Target, a beta-lactamase superfamily domain-containing protein from Paenibacillus tianmuensis: MQVTILGYWGGYPSAGGATAGYLVTTDEGQILLDCGSGVMSRLPYHTSVERLSGVILSHLHHDHMADIGILQYAAVGALRTNRMSERLKLFAPEEPSDMLVKLHGPHSDITPIRPDLKVRLAGADIEFVPVEHTISCFAVKSRTKARSSSIRAIPRIANR

Starting design, a 64-residue minibinder: MKKLSDKAESEIELNGRIVQVLDPEDTENPNEAEIYIANADEEVEEILRYPIEEFRYGVTIDID

Folding the sequences together gives this model.
């Protein structure tokens, strides 16, 4: 399993930086974890939207989703040109609902994240762990072997 | 034994390994980011250092 760190800044980046975005690559496919500011300028060096098995947004703050609309626009292009036959699989928390509603469209199949949600993407078992934050936020577990893995967005208000 | 940083802006857990990235403002070197790789008990097992300009394209690491 590989992870490509596309961005790691919280809130806003320094010059030339990007906010949260991680590309997980397994033997069976690729998962994008968060799509923050600057992520779409970097993602094409490594993959394309039609190769993503899924996209997971840990929470609906701008620094974790700022570029999601641009990724969704790329999905429209891929669907129209038959590079992609299914809508983008997008996993996001249900709240804030005004942010979630903006993600809807013919480009994406949205699955609401709940604590009991378990999915399999790119040969990995994905689990979601609620964490304290100012809005709904989930740590994501990814496991390709007998060992458990998780992905956790850093809570801005929680001490570690 | 070194523990995960309280200053990291983001972290992820993959296959029981915790990956945490520290920006240059939280390191001794203003031109490098540090990647902490820890076990499930949050004990740091590896520290990788990359120039911040490499993150403009993305930095790929092996987790298994």
């Amino acid at each position: 399993m590989q992870v490509t760190i596309l961005g790691y800044w919280g809130g806003y980046p320094s010059a030339g930086g990007a906010t949260a975005g991680y590309l997980v690559t397994t033997d069976e496919g690729q998962i994008l974890l968060d799509c923050g500011s600057g992520v779409m300028s970097r993602l094409p060096y490594h993959t394309s939207v039609e190769r993503l098995s899924g996209v997971i947004l840990s929470h609906l703050h701008h620094d974790h989703m700022a570029d999601i609309g641009i990724l969704q626009y790329a999905a429209v292009g891929a669907l129209r040109t038959n590079r992609m036959s299914e809508r983008l699989k997008l996993f996001a928390p249900e709240e804030p609902s005004d942010m979630l509603v903006k993600l809807h469209g013919p480009h994406s199949d949205i699955t609401p994240i709940r604590p009991d949600l378990k999915v399999r993407l790119a040969g990995a078992d994905i689990e979601f762990v609620p964490v304290e934050h100012t809005i709904s936020c989930f740590a994501v577990k990814s496991r390709t072997k007998a060992r458990s893995s998780s992905i956790r967005a850093i809570p801005r208000i929680a001490n570690r | 034994m070194k523990k995960l940083s309280d200053k990291a802006e983001s972290e992820i857990e993959l296959n029981g390994r915790i990956v945490q990235v520290l920006d240059p403002e939280d390191t001794e070197n203003p031109n490098e980011a540090e990647i902490y790789i820890a076990n499930a008990d949050e004990e740091v097992e590896e520290i990788l250092r990359y120039p911040i300009e490499e993150f403009r394209y993305g930095v790929t690491i092996d987790i298994d």

The site centred on the target's first strand, which paired with binder residues 59 to 63 through backbone hydrogen bonds. Nearby, the target offered nonpolar side chains (Met1, Val3, Ile5, Val24), aromatics (Tyr8, Trp9, Tyr22), a helix bearing Arg42, Tyr45 and His46, and a stretch around Ser150.

All structures and effects on binding described here were computed, not measured. Each step mutated the parent, meaning the best binder up to that point.

## Step 1: Glu13Tyr

Glu13, in the binder's first strand, hydrogen-bonded to target Ser150 and paired with the backbone of Ile151. With Glu13Tyr, predicted binding improved, and this became the parent.

The tyrosine packed against target Lys141 and Pro155 and paired with the backbone of Ser142, while its neighbours lost contacts with target residues 149 to 151. The strand had changed partners, probably helped by a ring that could lie against lysine's hydrocarbon stem.

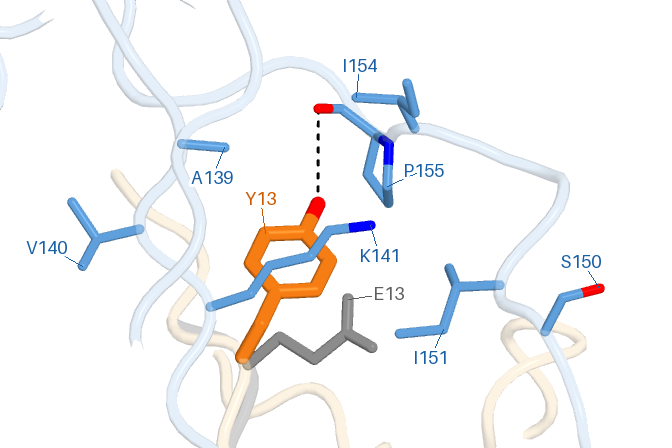
Glu13Tyr near target Lys141, Ser150 and Pro155, with the old side chain gray, the new one orange and target residues blue. Throughout, dashed lines are the polar contacts of just the one model drawn; the text counts only contacts that most of the models share.

## Step 2: Glu42Pro + Ile61Tyr

The binder's loop residue Glu42 had no stable contact in this parent; Ile61 paired with and packed against target Val3. Glu42Pro + Ile61Tyr appeared strongly detrimental to predicted binding and was dropped.

The binder shifted, and Tyr61 kept only the backbone bond. The ring may have fitted poorly, or proline may have strained the loop.

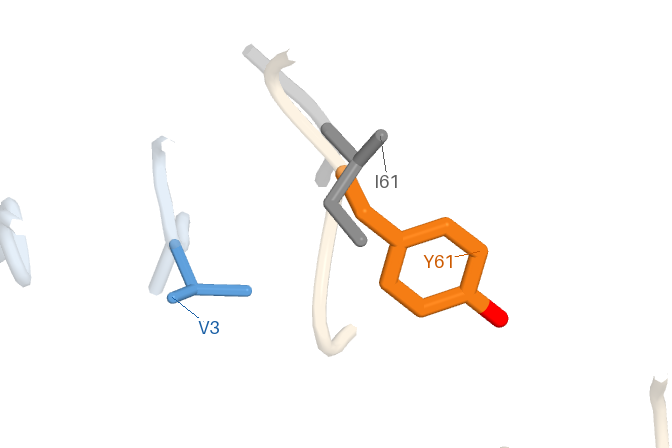
Ile61Tyr beside target Val3.

## Step 3: Leu14Gln + Asp62Gln

Binder Leu14 sat against target Met1, Val3 and Val24, and Asp62 hydrogen-bonded to target Gln2. This variant was predicted to bind far more loosely than the parent.

Gln14 gained a hydrogen bond to target Ser142 but left both valines, while Gln62 bonded to the backbone of target Met1. Putting an amide in a nonpolar patch was the likely cost, though the two mutations were not separated.

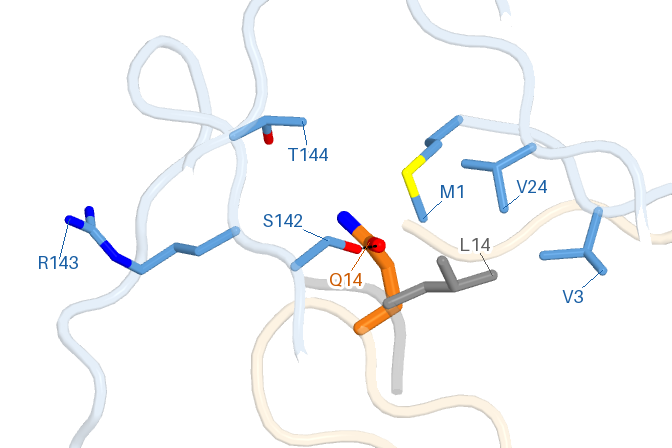
Leu14Gln among target Met1, Val3, Val24 and Ser142.

## Step 4: Glu9Pro + Ile61Val

The binder's loop residue Glu9 touched target Gly10, and Ile61 lay against target Val3. With Glu9Pro + Ile61Val, predicted binding held steady, so the parent stayed.

Pro9 contacted target Trp9 as well as Gly10; Val61 kept the backbone bond but lost the packing. Valine, branched and nonpolar like isoleucine, seemed an adequate substitute, unless proline masked a loss.

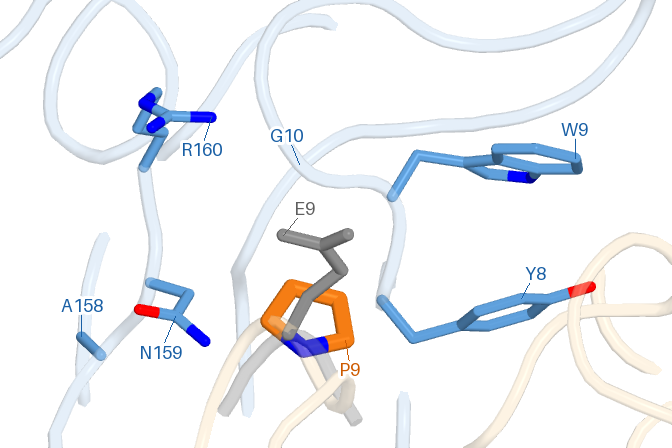
Glu9Pro near target Tyr8, Trp9 and Gly10.

## Step 5: Val59Leu

Binder Val59 paired with the backbone of target Ile5. Val59Leu appeared inconsequential for predicted binding and was not kept.

Leucine made the same bond, and binder Glu25 gained a contact with target Trp9. Since position 59 engaged through its backbone, a similar side chain probably mattered little.

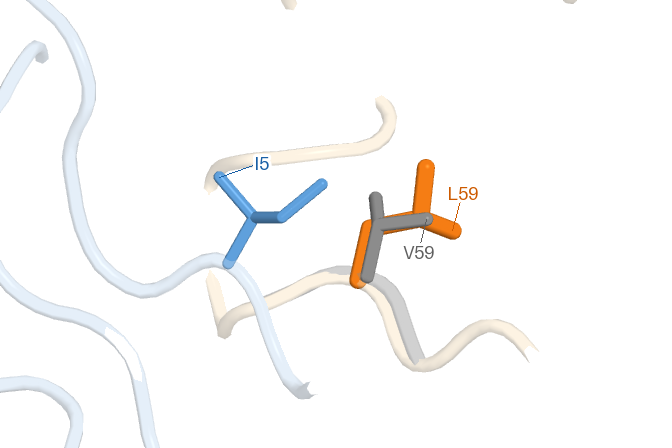
Val59Leu beside target Ile5.

## Step 6: Asp62Thr

Asp62, in the binder's last strand, hydrogen-bonded to target Gln2. The threonine variant was predicted to bind about as well as the parent, which stayed.

Thr62 only grazed target Met1 and Gln2. The lost hydrogen bond was apparently worth little, as is common where water can replace a polar partner.

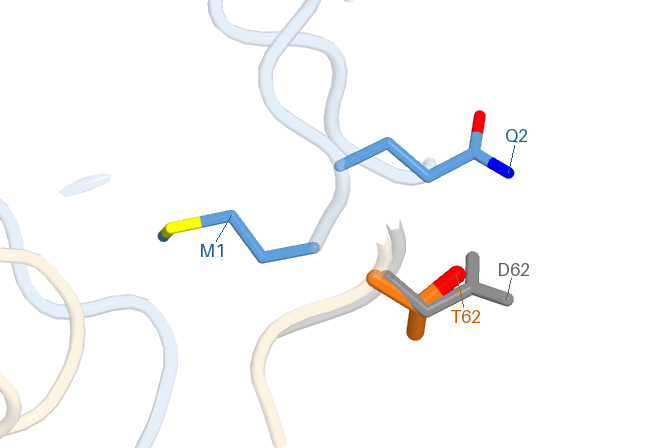
Asp62Thr near target Met1 and Gln2.

## Step 7: Ser10Gly + Leu14Glu

The binder's loop residue Ser10 brushed target Tyr22, while Leu14 covered target Met1, Val3 and Val24. With Ser10Gly + Leu14Glu, predicted binding weakened sharply, and the pair was discarded.

Gly10 made only glancing contacts. Glu14 retained target Met1 and Val24 and hydrogen-bonded to Ser142, but lost Val3. As in step 3, a new polar bond apparently could not offset a polar group in nonpolar surroundings, although glycine may also have loosened the loop.

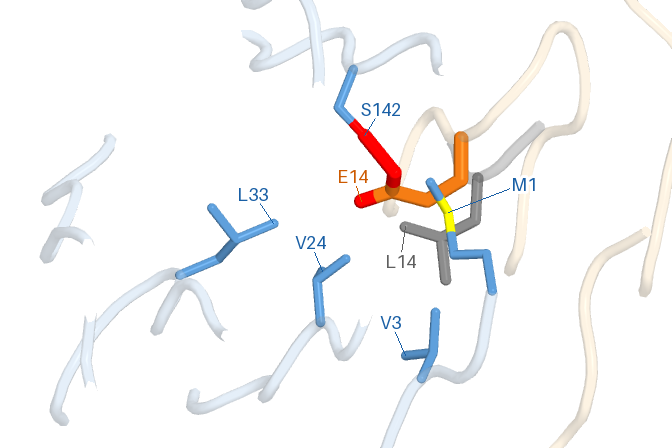
Leu14Glu among target Met1, Val3, Val24 and Ser142.

## Step 8: Ile61Glu

Binder Ile61 met target Val3 through both backbone and side chain. Ile61Glu appeared highly detrimental to predicted binding and was rejected.

The backbone bond survived, and binder Ile63 took up packing against Val3. Valine had lost the same side-chain contact without evident harm, so the likelier problem was a charge in a nonpolar spot, together with glutamate's weaker preference for strands.

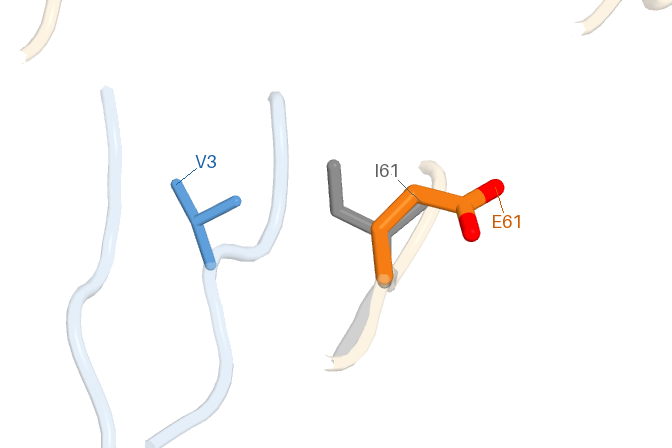
Ile61Glu beside target Val3.

## Step 9: Ala33Val + Asp62Met

Ala33, in the binder's third strand, lightly touched target Tyr8, and Asp62 bonded to target Gln2. This variant was predicted to bind more loosely, leaving the parent in place.

Val33 packed against Tyr8, Met62 packed against Gln2, and the binder moved. The contacts did not explain the loss, though added bulk at either position may have disturbed the fit.

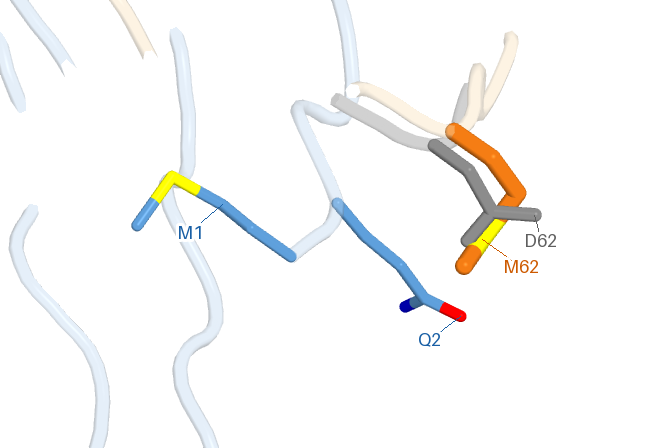
Asp62Met near target Met1 and Gln2.

## Step 10: Leu14Phe

This step changed only binder Leu14, which rested on target Met1, Val3 and Val24. With Leu14Phe, predicted binding weakened, and leucine was retained.

Phe14 kept target Met1 but traded both valines for Ile151 and a backbone bond to Ser150. Binder Asn15 also lost its contact with Met1. Being nonpolar was apparently not enough: the flat ring probably could not settle where leucine did.

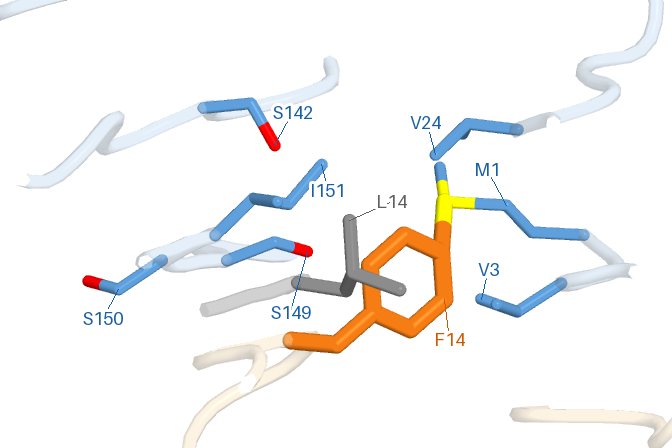
Leu14Phe with target Met1, Val3, Val24, Ser150 and Ile151.

## Step 11: Phe55Tyr

Phe55, in the binder's helix, packed against target Ile5 and Tyr8, and its backbone hydrogen-bonded to target Arg42. Phe55Tyr appeared severely detrimental to predicted binding and was dropped.

Tyr55 held no stable target contact, and binder Ile61 lost its packing on target Val3. New contacts from binder residues 21, 23 and 24 did not compensate. The snug, nonpolar setting probably offered neither room nor a partner for the hydroxyl.

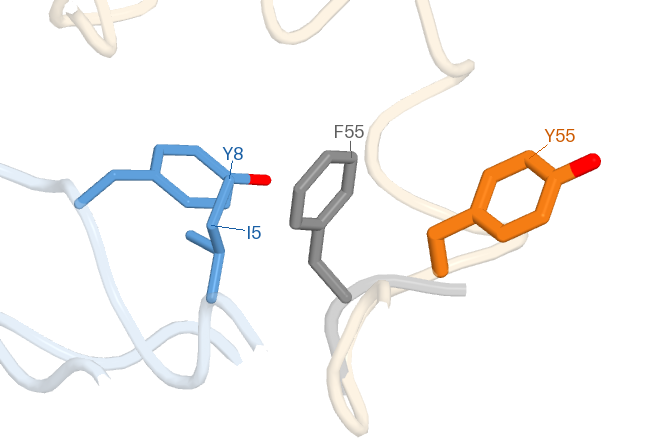
Phe55Tyr near target Ile5 and Tyr8.

## Step 12: Val21Gly

Val21, in the binder's second strand, also packed against target Ile5 and Tyr8. The glycine variant was predicted to bind much more loosely and was set aside.

Both contacts vanished, as did the packing of binder Ile61 on target Val3. Removing the side chain probably left a cavity, and glycine may have destabilized the strand.

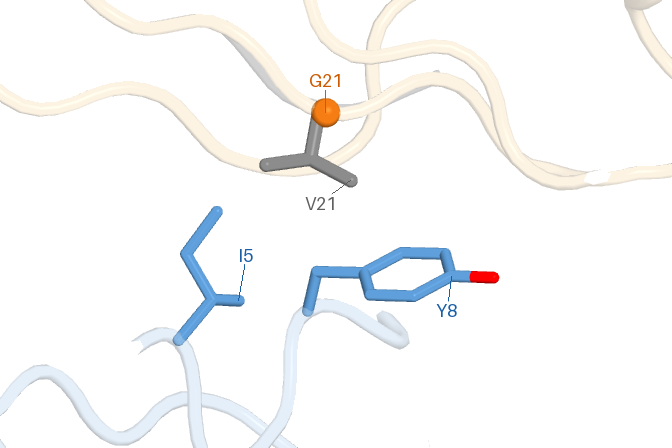
Val21Gly near target Ile5 and Tyr8.

## Step 13: Tyr13His + Glu42Leu

Binder Tyr13 lay against target Lys141 and Pro155 and paired with Ser142; Glu42 had no lasting contact. With Tyr13His + Glu42Leu, predicted binding was essentially unchanged, so the parent stayed.

The binder shifted, and Leu42 remained unengaged. His13 lost target Pro155 but kept Lys141 and paired with both Val140 and Ser142, suggesting that a smaller ring could serve here too.

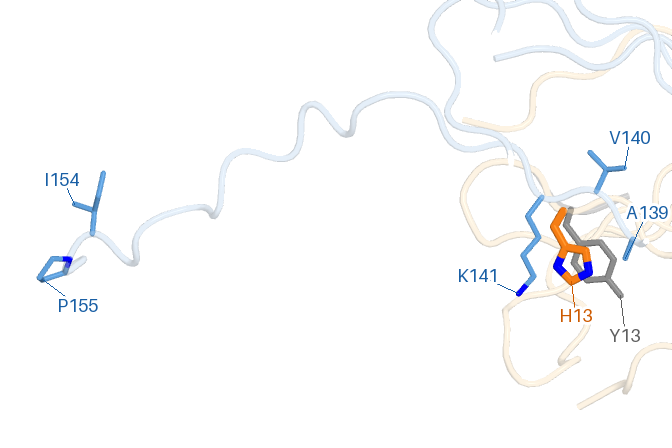
Tyr13His near target Val140, Lys141 and Pro155.

## Step 14: Lys7Asn + Tyr57Gln

Both positions lay in binder loops. Lys7 had no stable contact, while Tyr57 packed against target Tyr45 and hydrogen-bonded through its backbone to His46. Lys7Asn + Tyr57Gln appeared beneficial to predicted binding and became the parent.

Asn7 remained unengaged and Gln57 kept both contacts, but the binder repositioned. Its Glu9 left target Gly10 to hydrogen-bond to His133, its Tyr13 added a backbone bond to target Val140, and its Pro24 reached target Tyr8, while its Asp23 lost target Trp9. The gain may have come from this reseating and could not be assigned to either mutation.

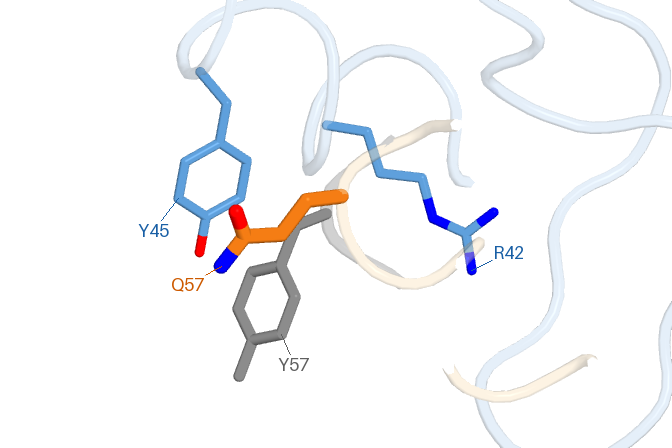
Tyr57Gln near target Arg42 and Tyr45.

## Step 15: Leu14Val

In the new parent, binder Leu14 still contacted target Met1, Val3 and Val24. The valine variant was predicted to bind more loosely and was not kept.

Val14 no longer reached Val24. The binder shifted, losing the newly gained contacts with target His133 and Tyr8, though it picked up others at Arg147 and Trp9. Valine was probably too short to fill the patch.

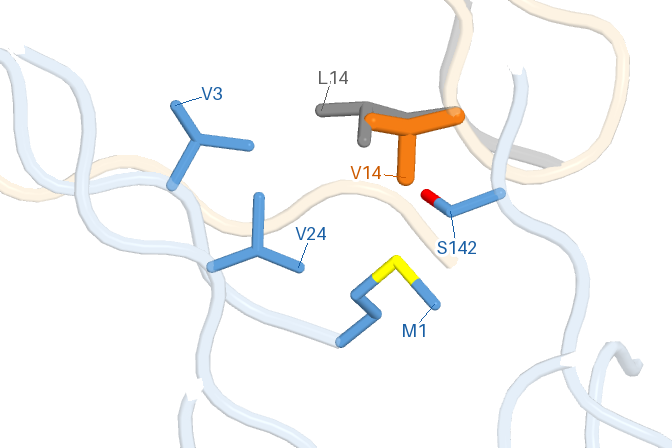
Leu14Val among target Met1, Val3 and Val24.

## Step 16: Gln57Glu + Val59Leu

Binder Gln57 contacted target Tyr45 and His46, and Val59 paired with target Ile5. With Gln57Glu + Val59Leu, predicted binding held steady, and the parent stayed.

Both new residues reproduced the old contacts. Their hydrogen bonds came from the backbone, which probably explained the tolerance.

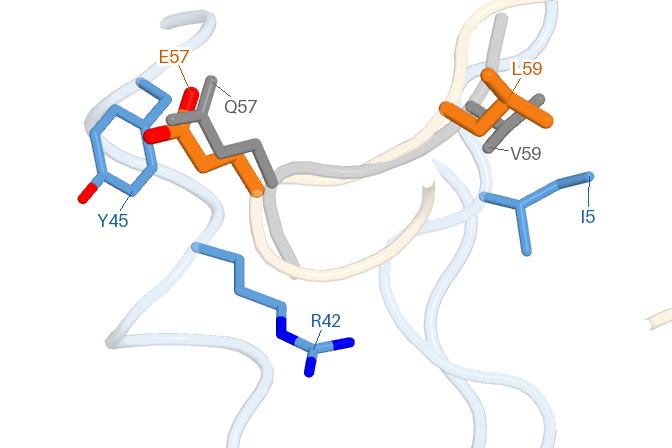
Gln57Glu + Val59Leu near target Ile5, Arg42 and Tyr45.

## The resulting design

The best design came from step 14 and carried Lys7Asn + Glu13Tyr + Tyr57Gln. It was predicted to bind better than the starting design, with a confidently modelled interface.

Final sequence: MKKLSDNAESEIYLNGRIVQVLDPEDTENPNEAEIYIANADEEVEEILRYPIEEFRQGVTIDID

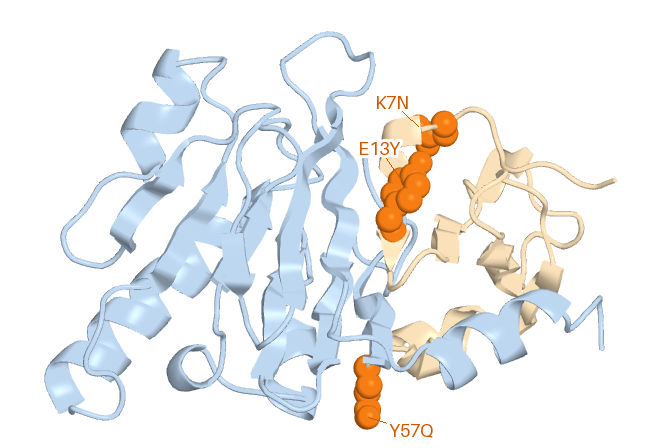
The final complex, with the target pale blue, the binder pale orange and the side chains that differ from the start as orange spheres.

## What the target wanted

The predictions favored a binder that paired backbones in two places: residues 59, 61 and 63 with target Ile5, Val3 and Met1, and residues 13 and 15 with target Val140 and Ser142. At binder position 13 they favored a ring against target Lys141, with tyrosine beating glutamate and histidine appearing comparable in a double mutant.

They also favored closely fitted nonpolar side chains. Leucine at binder position 14 covered target Met1, Val3 and Val24 and outperformed both phenylalanine and valine. Binder Val21 and Phe55 shared target Ile5 and Tyr8, and position 61 suited isoleucine or, apparently, valine. The changes to avoid were polar residues at 14, glutamate and possibly tyrosine at 61, a hydroxyl on Phe55 and glycine at 21.

There was more freedom at binder position 57, where glutamine and glutamate kept tyrosine's contacts, at 59, which accepted leucine, and at 62, which accepted threonine. Added hydrogen bonds did not rescue predicted binding in the variants that gave up the nonpolar fit.